# Engineering a nanobody against ribosomal protein bS20

The target was the bacterial small ribosomal subunit protein bS20.

Target sequence: MANTKSAKKRVLQNESRRQRNVARRSAIKTAAKKVIDALSSNDITGARELLIKAESQIARACGKGVLKKNTAARRVSVLAKKVAKAELAQ

Starting nanobody, numbered sequentially along the chain: QVQLQESGGGLVQAGGSLRLSCAASGYPFSSLNMGWYRQAPGKEREFVAAILNDGTTFYADSVKGRFTISRDNAKNTVYLQMNSLKPEDTAVYYCAALLTRGSTVTFYWGQGTQVTVSS

The predicted pose of the binder on its target:
Amino acid sequence: MANTKSAKKRVLQNESRRQRNVARRSAIKTAAKKVIDALSSNDITGARELLIKAESQIARACGKGVLKKNTAARRVSVLAKKVAKAELAQ
Amino acid sequence: QVQLQESGGGLVQAGGSLRLSCAASGYPFSSLNMGWYRQAPGKEREFVAAILNDGTTFYADSVKGRFTISRDNAKNTVYLQMNSLKPEDTAVYYCAALLTRGSTVTFYWGQGTQVTVSS
Repeated sequence: MANTKSAKKRVLQNESRRQRNVARRSAIKTAAKKVIDALSSNDITGARELLIKAESQIARACGKGVLKKNTAARRVSVLAKKVAKAELAQ
Repeated sequence: QVQLQESGGGLVQAGGSLRLSCAASGYPFSSLNMGWYRQAPGKEREFVAAILNDGTTFYADSVKGRFTISRDNAKNTVYLQMNSLKPEDTAVYYCAALLTRGSTVTFYWGQGTQVTVSS
């Protein structure tokens, strides 16, 4: 009943995709933390550079279906506002 | 090159109100983050309030609840409504625009408008 060889192939492909997606989400969390850490150390120029990198990673993850578009937009917005606030307050 | 012109300063009694305006030109206004700063004689310029291009606002603790920043993108203008004014609010008030291009951040400044609050 059903193609067992095809079912086994799908399971292996799905697990590989799941692991890549976990890694992408973890990298995004790390990138966001770097922005926050730079702001905490008053490295505002560095925070701006790190924000650009984080935005790129979030956009790629959204394009690959790892993040929903509203989640991606929210994460970008939160970081961008924190950096802009620091830039304006200096 | 962003050009900024403040107006609306003057002499006002303590407890009074004043509204400052800042007209911007030379760049699409809806893309600018805008701010108000002030400098009293003998002091460093200090942050007062900011409004981001998406309308998000921030205030210095010393003015929260008394000052309101707003923007009118149709008129390329940012406003600072100053209520419950105190003598310590006396300063030259500067409008500023923050322009971000990639990793480069540039501030543009107006020439300032004097606000004097008498006791």

No binding was measured; all structures and outcomes described here were computed predictions.

## Mutant 1

The first mutant had leucine in place of Phe58, in the binder's CDR2 loop, and serine in place of Val105, in CDR3. Phe58 had rested against target Lys85, and Val105 against target Glu87. Predicted target engagement improved greatly over the starting design, and the mutant became the current lead.

Leu58 kept the Lys85 contact, while Ser105 formed hydrogen bonds to target Arg48 and Glu87. A hydroxyl probably suited these charged helix residues better than valine's methyl groups, although neither edit was tested alone.

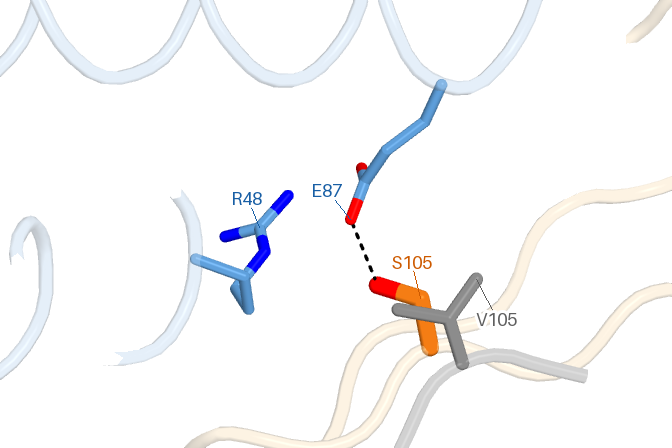
Serine in place of Val105 beside target Arg48 and Glu87, with the old side chain gray, the new one orange and target residues blue. Here and below, any dashes link polar atoms that lie close in one sampled model; the text goes by what most predictions agree on, which may be fewer bonds.

## Mutant 2

The edits were methionine in place of Asn33 in CDR1, phenylalanine in place of Leu58 and valine in place of Thr100 in CDR3. The old residues had touched target Leu88, Lys85 and Arg48, respectively. The combination was predicted to be unfavorable for binding and was dropped.

Met33 additionally reached target Ala84, and Phe58 reached Leu88, but Val100 found no stable partner. Losing the packing against Arg48 may have outweighed those gains.

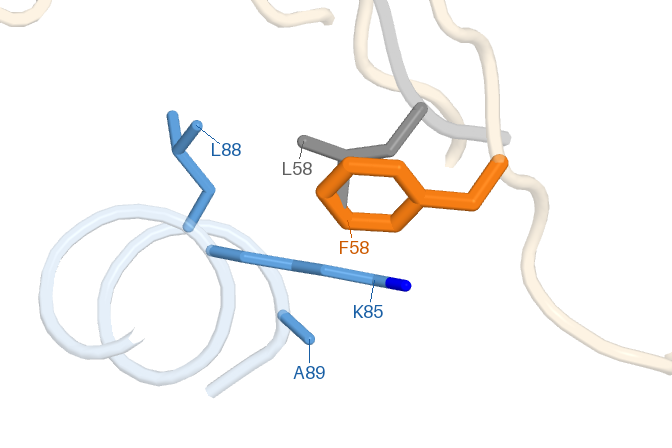
Phenylalanine in place of Leu58, with target Lys85, Leu88 and Ala89.

## Mutant 3

This mutant had serine in place of Asn33, alanine in place of Leu52 and valine in place of Leu98. All the old residues had met target Leu88; Leu52 also touched target Lys81, and Leu98 target Glu87. The mutant showed far poorer predicted binding than the current lead.

No reliable complex emerged. Each edit shortened a side chain, so together they probably removed much of the close packing around the hydrophobic Leu88.

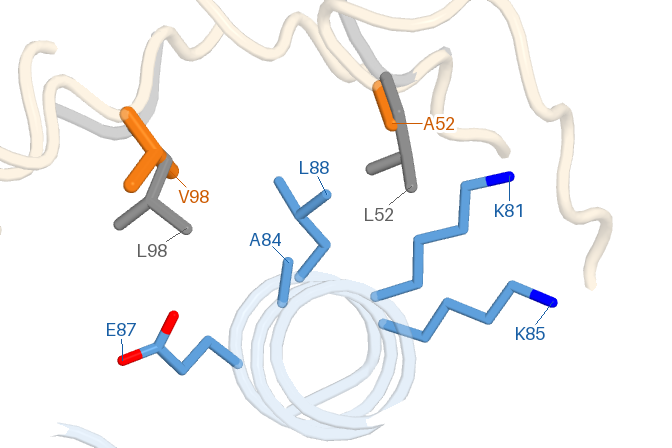
Valine in place of Leu98 and alanine in place of Leu52, overlaid on the earlier pose near target Lys81, Glu87 and Leu88.

## Mutant 4

Phenylalanine in place of Leu58 was paired with alanine in place of Ser103. Leu58 had lain against target Lys85, and Ser103 against target Glu49. Applied to the current lead, the edits yielded a binder predicted to be about equivalent, and they were not kept.

Phe58 added contact with target Leu88, while Ala103 only grazed target Arg48, Glu49 and Ile52. Restoring phenylalanine at little apparent cost suggested that Ser105 had mattered more than Leu58 in the first mutant.

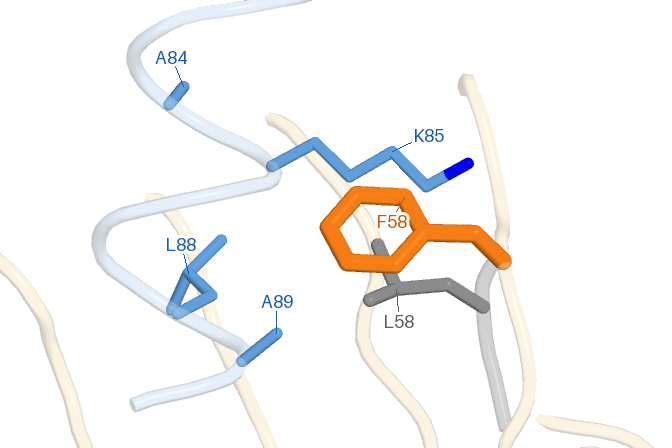
Phenylalanine in place of Leu58, with target Ala84, Lys85, Leu88 and Ala89.

## Mutant 5

CDR3 received isoleucine in place of Gly102 and histidine in place of Ser105. Gly102 had brushed target Arg48 and Ile52, and Ser105 had hydrogen-bonded to target Arg48 and Glu87. Following these edits, the nanobody was predicted to bind much more weakly.

Ile102 packed against target Leu51 and Ile52, and His105 preserved the hydrogen bonds, although binder Thr100 lost its contact with Arg48. These contacts did not readily explain so large a decline.

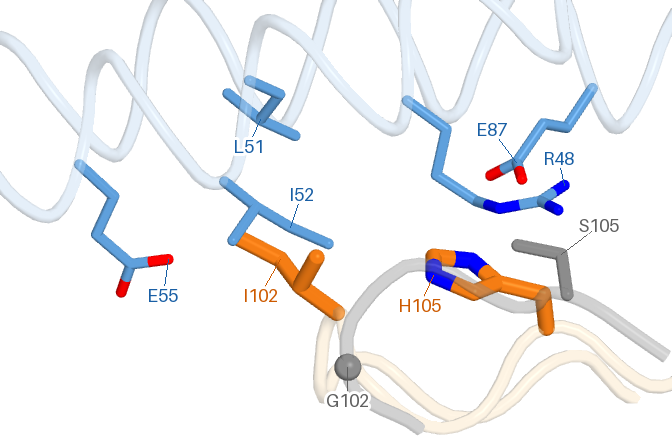
Histidine in place of Ser105 and isoleucine in place of Gly102, with target Arg48, Leu51, Ile52 and Glu87.

## Mutant 6

Next came methionine in place of Gly102, which lightly touched target Arg48 and Ile52, and tyrosine in place of Ser105, the hydrogen-bond partner of target Arg48 and Glu87. Modelled target engagement was sharply reduced relative to the current lead.

The binder could not be placed with confidence. The loop may have lacked room for the larger side chains or needed glycine's flexibility.

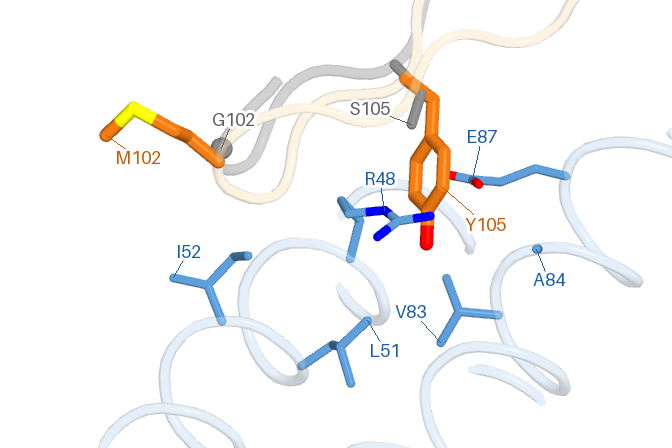
Tyrosine in place of Ser105 and methionine in place of Gly102, overlaid on the earlier pose near target Arg48, Ile52 and Glu87.

## Mutant 7

The only edit was tryptophan in place of Thr100, which had leaned on target Arg48. It was predicted to be favorable for binding, and the mutant became the current lead.

Trp100 spread across target Arg48, Leu51, Ala80, Val83 and Ala84 and hydrogen-bonded to Glu87. Elsewhere in the binder, Gly102 gained a backbone hydrogen bond with Arg48, and Phe107 reached Glu87. The indole probably helped by covering a largely nonpolar helical surface while offering its NH to the neighboring glutamate.

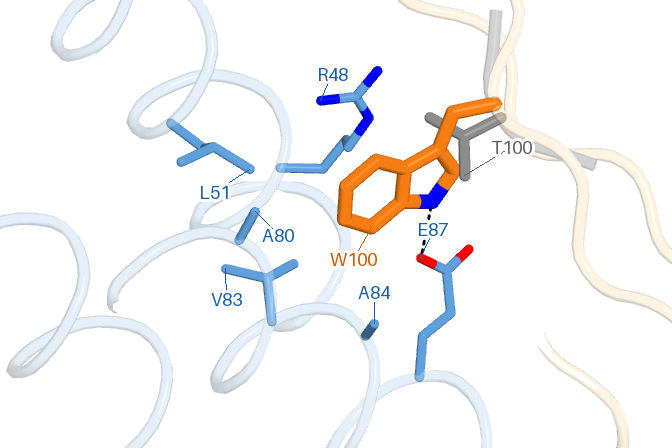
Tryptophan in place of Thr100, with target Arg48, Leu51, Ala80, Val83, Ala84 and Glu87.

## Mutant 8

This mutant combined phenylalanine in place of Leu58 with tyrosine in place of Ser105. Leu58 had touched target Lys85, and Ser105 had hydrogen-bonded to target Glu87. It showed much poorer computed binding than the current lead.

The binder adopted a different pose, with Phe58 on target Lys9 and Tyr105 on target Val11. Since Phe58 had been tolerated before, tyrosine was the likelier reason for leaving the original site.

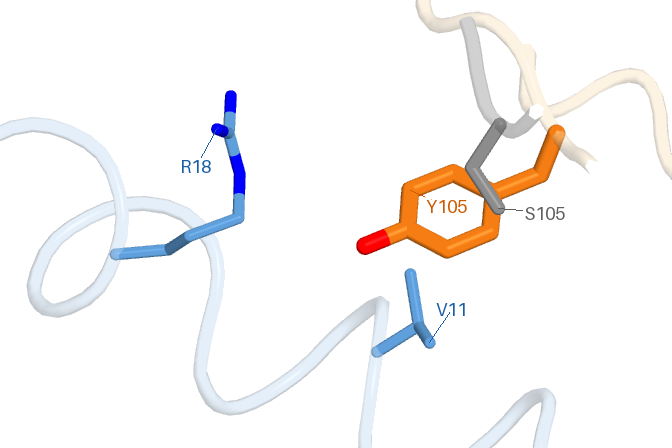
Tyrosine in place of Ser105 near target Val11 and Arg18, with the earlier binder overlaid on the mutant's pose.

## Mutant 9

The edit was aspartate in place of Asn53, a CDR2 residue with no persistent target contact. Applied to the current lead, it yielded a binder predicted to be far looser.

The pose shifted, and Asp53 formed a salt bridge with target Lys8. On this lysine-rich target, the added negative charge may have favored a competing arrangement. A new salt bridge was thus no guarantee of a better interface.

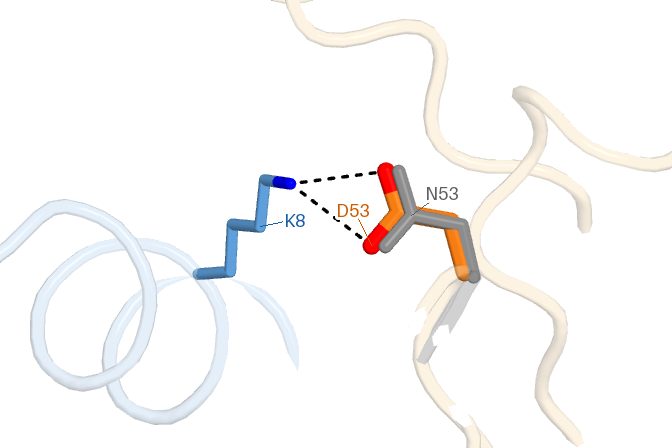
Aspartate in place of Asn53 near target Lys8, with the earlier binder overlaid on the mutant's pose.

## Mutant 10

Alanine in place of Ser103 was tested alone. The serine had made only glancing contact with target Arg48 and Ile52. Following the edit, the nanobody was expected to bind about as strongly as before, and the current lead was retained.

Ala103 skimmed the same residues, suggesting that the hydroxyl contributed little in this arrangement of the loop.

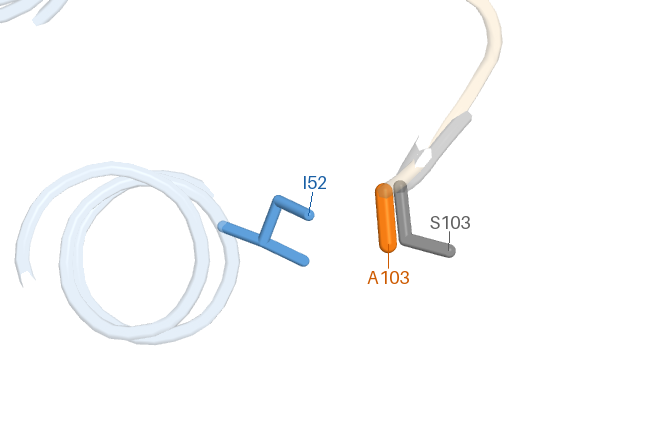
Alanine in place of Ser103, with target Ile52.

## Mutant 11

The edits were methionine in place of Asn33, valine in place of Trp100 and alanine in place of Ser103. Asn33 had grazed target Ala84 and Leu88, and Ser103 target Arg48 and Ile52. Trp100 had covered the patch around target Leu51 and Val83 and hydrogen-bonded to Glu87. Predicted target engagement improved, and all three edits passed into the current lead.

Met33 packed against Ala84 and Leu88, while Val100 scarcely reached the target. Ala103 now lay against target Leu51, Ile52 and Glu55, making backbone hydrogen bonds with Arg48 and Glu55. Removing the indole may have let CDR3 settle differently. The edits appeared to depend on context: Ala103 alone had been neutral, and Met33 with Val100 had fared worse alongside Phe58 and Ser103.

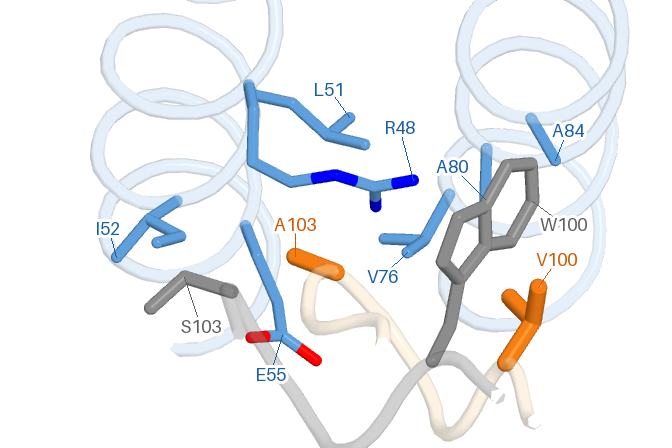
Valine in place of Trp100 and alanine in place of Ser103 near target Arg48, Leu51, Ile52 and Glu55, with the two binders superimposed.

## Mutant 12

CDR3 received isoleucine in place of Gly102, lysine in place of Ala103 and glutamine in place of Thr104. Gly102 had brushed target Glu55, Val76 and Ala80. Ala103 had made backbone hydrogen bonds with target Arg48 and Glu55 and, like Thr104, touched target Ile52. The set was predicted to be strongly unfavorable for binding.

Ile102 gained packing and a backbone hydrogen bond with Arg48, but Lys103 and Gln104 kept only marginal contact. The gains apparently could not replace the close fit of Ala103 and Thr104.

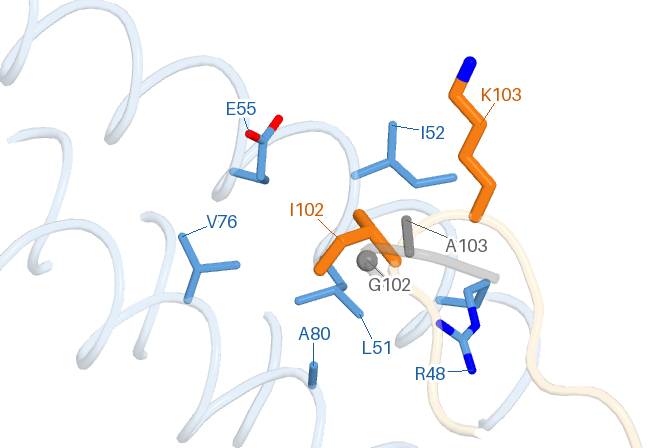
Isoleucine in place of Gly102 and lysine in place of Ala103 near target Arg48, Ile52, Glu55 and Val76, with the two binders superimposed.

## Mutant 13

This mutant had arginine in place of Ser31, asparagine in place of Met33 and phenylalanine in place of Leu58. Ser31 had lacked a lasting contact, Met33 had touched target Ala84 and Leu88, and Leu58 target Lys85. It showed poorer modelled binding than the current lead.

Arg31 found no partner, and Phe58 reached Leu88, but Asn33 only grazed Ala84 and Leu88. Binder Leu52 lost contact with Leu88, and Ala103 its backbone bond with target Arg48. Methionine may have been supporting the surrounding fit, though its effect was not isolated.

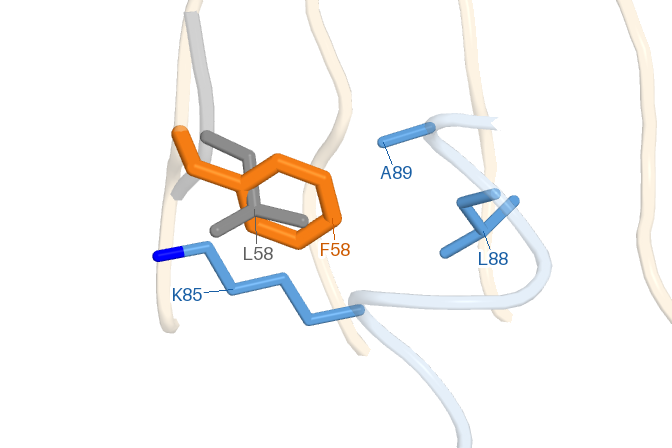
Phenylalanine in place of Leu58 near target Lys85, Leu88 and Ala89, with the two binders superimposed.

## Mutant 14

The edits were tyrosine in place of Leu98, lysine in place of Thr104 and glutamine in place of Ser105. Leu98 had met target Ala84 and Leu88, Thr104 had touched target Ile52, and Ser105 had bridged target Arg48 and Glu87. Applied together, they yielded a much looser binder in the prediction.

Tyr98 kept leucine's contacts and added Glu87, but Lys104 disengaged and Gln105 lacked serine's hydrogen bonds. Binder Ala103 also lost its bond with Arg48. Disruption of this polar network was a plausible cause.

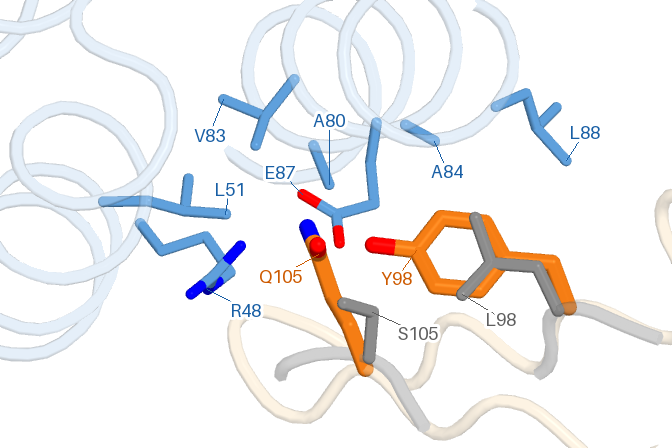
Tyrosine in place of Leu98 and glutamine in place of Ser105, with target Arg48, Ala84, Glu87 and Leu88.

## Mutant 15

This mutant carried aspartate in place of Leu52, isoleucine in place of Leu58 and alanine in place of Gly102. Leu52 had rested on target Lys81 and Leu88, and Leu58 on target Lys85; Gly102 had skimmed target Glu55, Val76 and Ala80. Following the edits, the nanobody was predicted to bind far more weakly.

No dependable pose was obtained. Placing a carboxylate beside the nonpolar Leu88 was probably costly, although the other edits could have contributed.

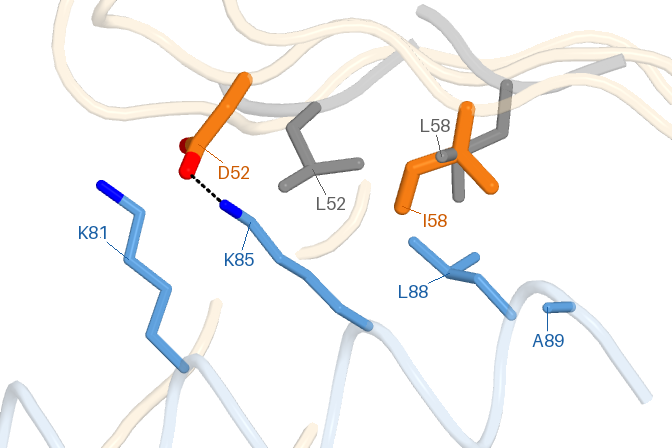
Aspartate in place of Leu52 and isoleucine in place of Leu58, with target Lys81, Lys85 and Leu88.

## Mutant 16

The single edit was tryptophan in place of Ser105, which had hydrogen-bonded to target Arg48 and Glu87. Computed target engagement fell steeply relative to the current lead.

The complex was too uncertain for contacts to be assigned. Together with the mutants containing histidine, tyrosine or glutamine here, this isolated edit suggested that the position had room only for a small side chain.

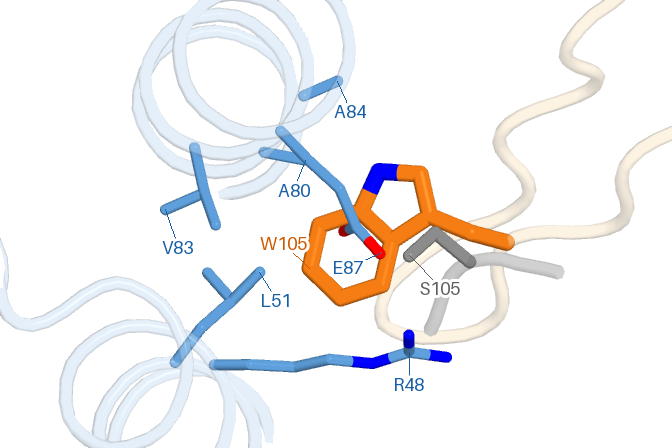
Tryptophan in place of Ser105, with target Arg48, Leu51, Val83 and Glu87.

## Mutant 17

Tyrosine in place of Ala103 accompanied asparagine in place of Phe107. Ala103 had sat against target Leu51, Ile52 and Glu55, with backbone bonds to Arg48 and Glu55; Phe107 had covered target Glu87 and Leu88. The pair was predicted to be highly unfavorable for binding.

No convincing binding mode remained. Tyrosine may have crowded the target helix, asparagine may have left Leu88 exposed, or both.

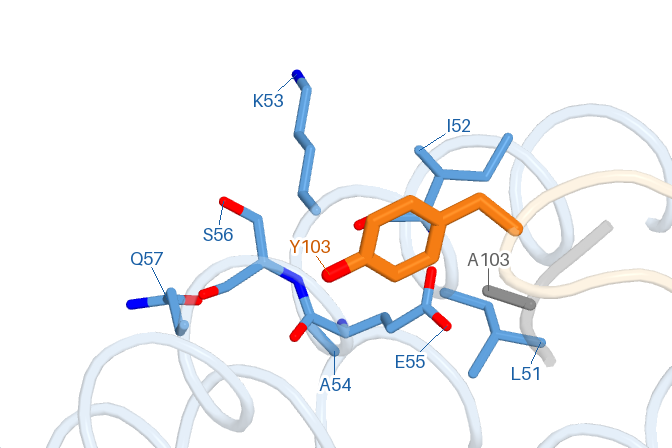
Tyrosine in place of Ala103, overlaid on the earlier pose near target Leu51, Ile52 and Glu55.

## Mutant 18

The edits were glutamine in place of Leu58 and tryptophan in place of Thr104. The old residues had touched target Lys85 and Ile52, respectively. The mutant showed essentially unchanged predicted binding and was not carried forward.

Gln58 hydrogen-bonded to the backbone of Lys85, and Trp104 maintained contact with Ile52. Both positions seemed able to accommodate quite different side chains.

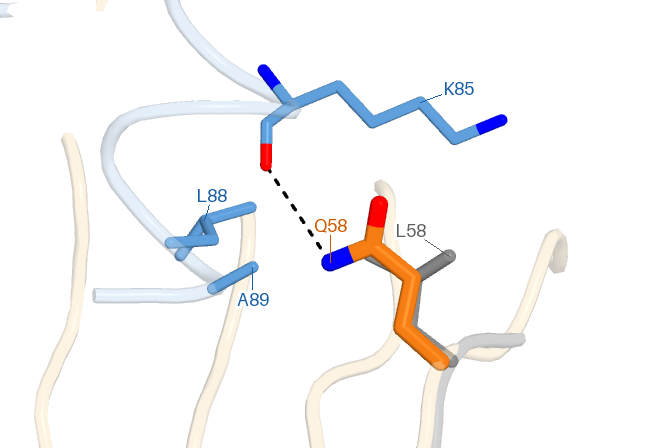
Glutamine in place of Leu58, with target Lys85, Leu88 and Ala89.

## Mutant 19

The edit was phenylalanine in place of Val100, which had lightly touched target Ala80 and Ala84. Applied to the current lead, it yielded a binder expected to be far looser.

The mutant had no reliable pose. Size alone could not explain this, because tryptophan had helped here earlier. The arrangement with Met33 and Ala103 may have left less room, and phenylalanine also lacked tryptophan's hydrogen-bond donor.

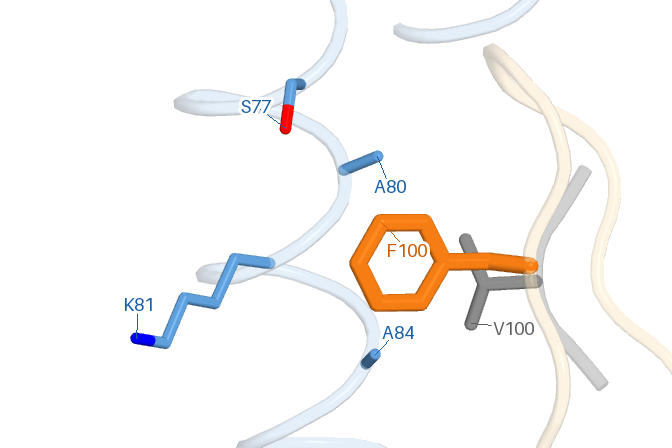
Phenylalanine in place of Val100, with target Ser77, Ala80, Lys81 and Ala84.

## The final design

The best design was mutant 11, which differed from the start by Met33, Leu58, Val100, Ala103 and Ser105. Its predicted binding was far better than that of the starting nanobody, and its interface was modelled with confidence.

Final sequence: QVQLQESGGGLVQAGGSLRLSCAASGYPFSSLMMGWYRQAPGKEREFVAAILNDGTTLYADSVKGRFTISRDNAKNTVYLQMNSLKPEDTAVYYCAALLVRGATSTFYWGQGTQVTVSS

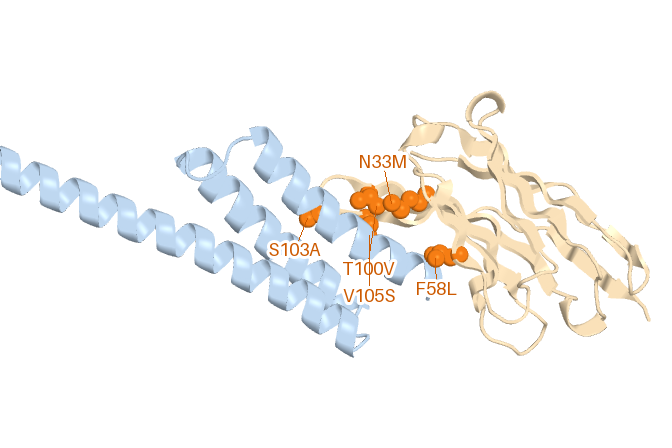
The final complex, with the target pale blue, the binder pale orange and side chains that differ from the start as orange spheres.

## What bS20 wants from a binder

The predictions favored a hydrophobic enclosure for target Leu88, built from binder Met33, Phe47, Ala50, Leu52, Leu98 and Phe107. Around it, binder Tyr37 hydrogen-bonded to the Leu88 backbone, and Asp54 formed a salt bridge with target Lys81.

In CDR3, they favored small residues close to the target helices: a polar Ser105 linking target Arg48 and Glu87, and Ala103 packed against target Leu51, Ile52 and Glu55 and held by backbone hydrogen bonds. Binder position 100 depended on its surroundings, with tryptophan useful in one setting and valine in the best design. Positions 58 and 104 were more permissive.

The predictions argued against bulk at binder position 105, phenylalanine at 100 in the final loop and aspartate at 53. On the less direct evidence of combined edits, they also disfavored replacing Gly102, enlarging Ala103, and shrinking or charging the side chains around target Leu88.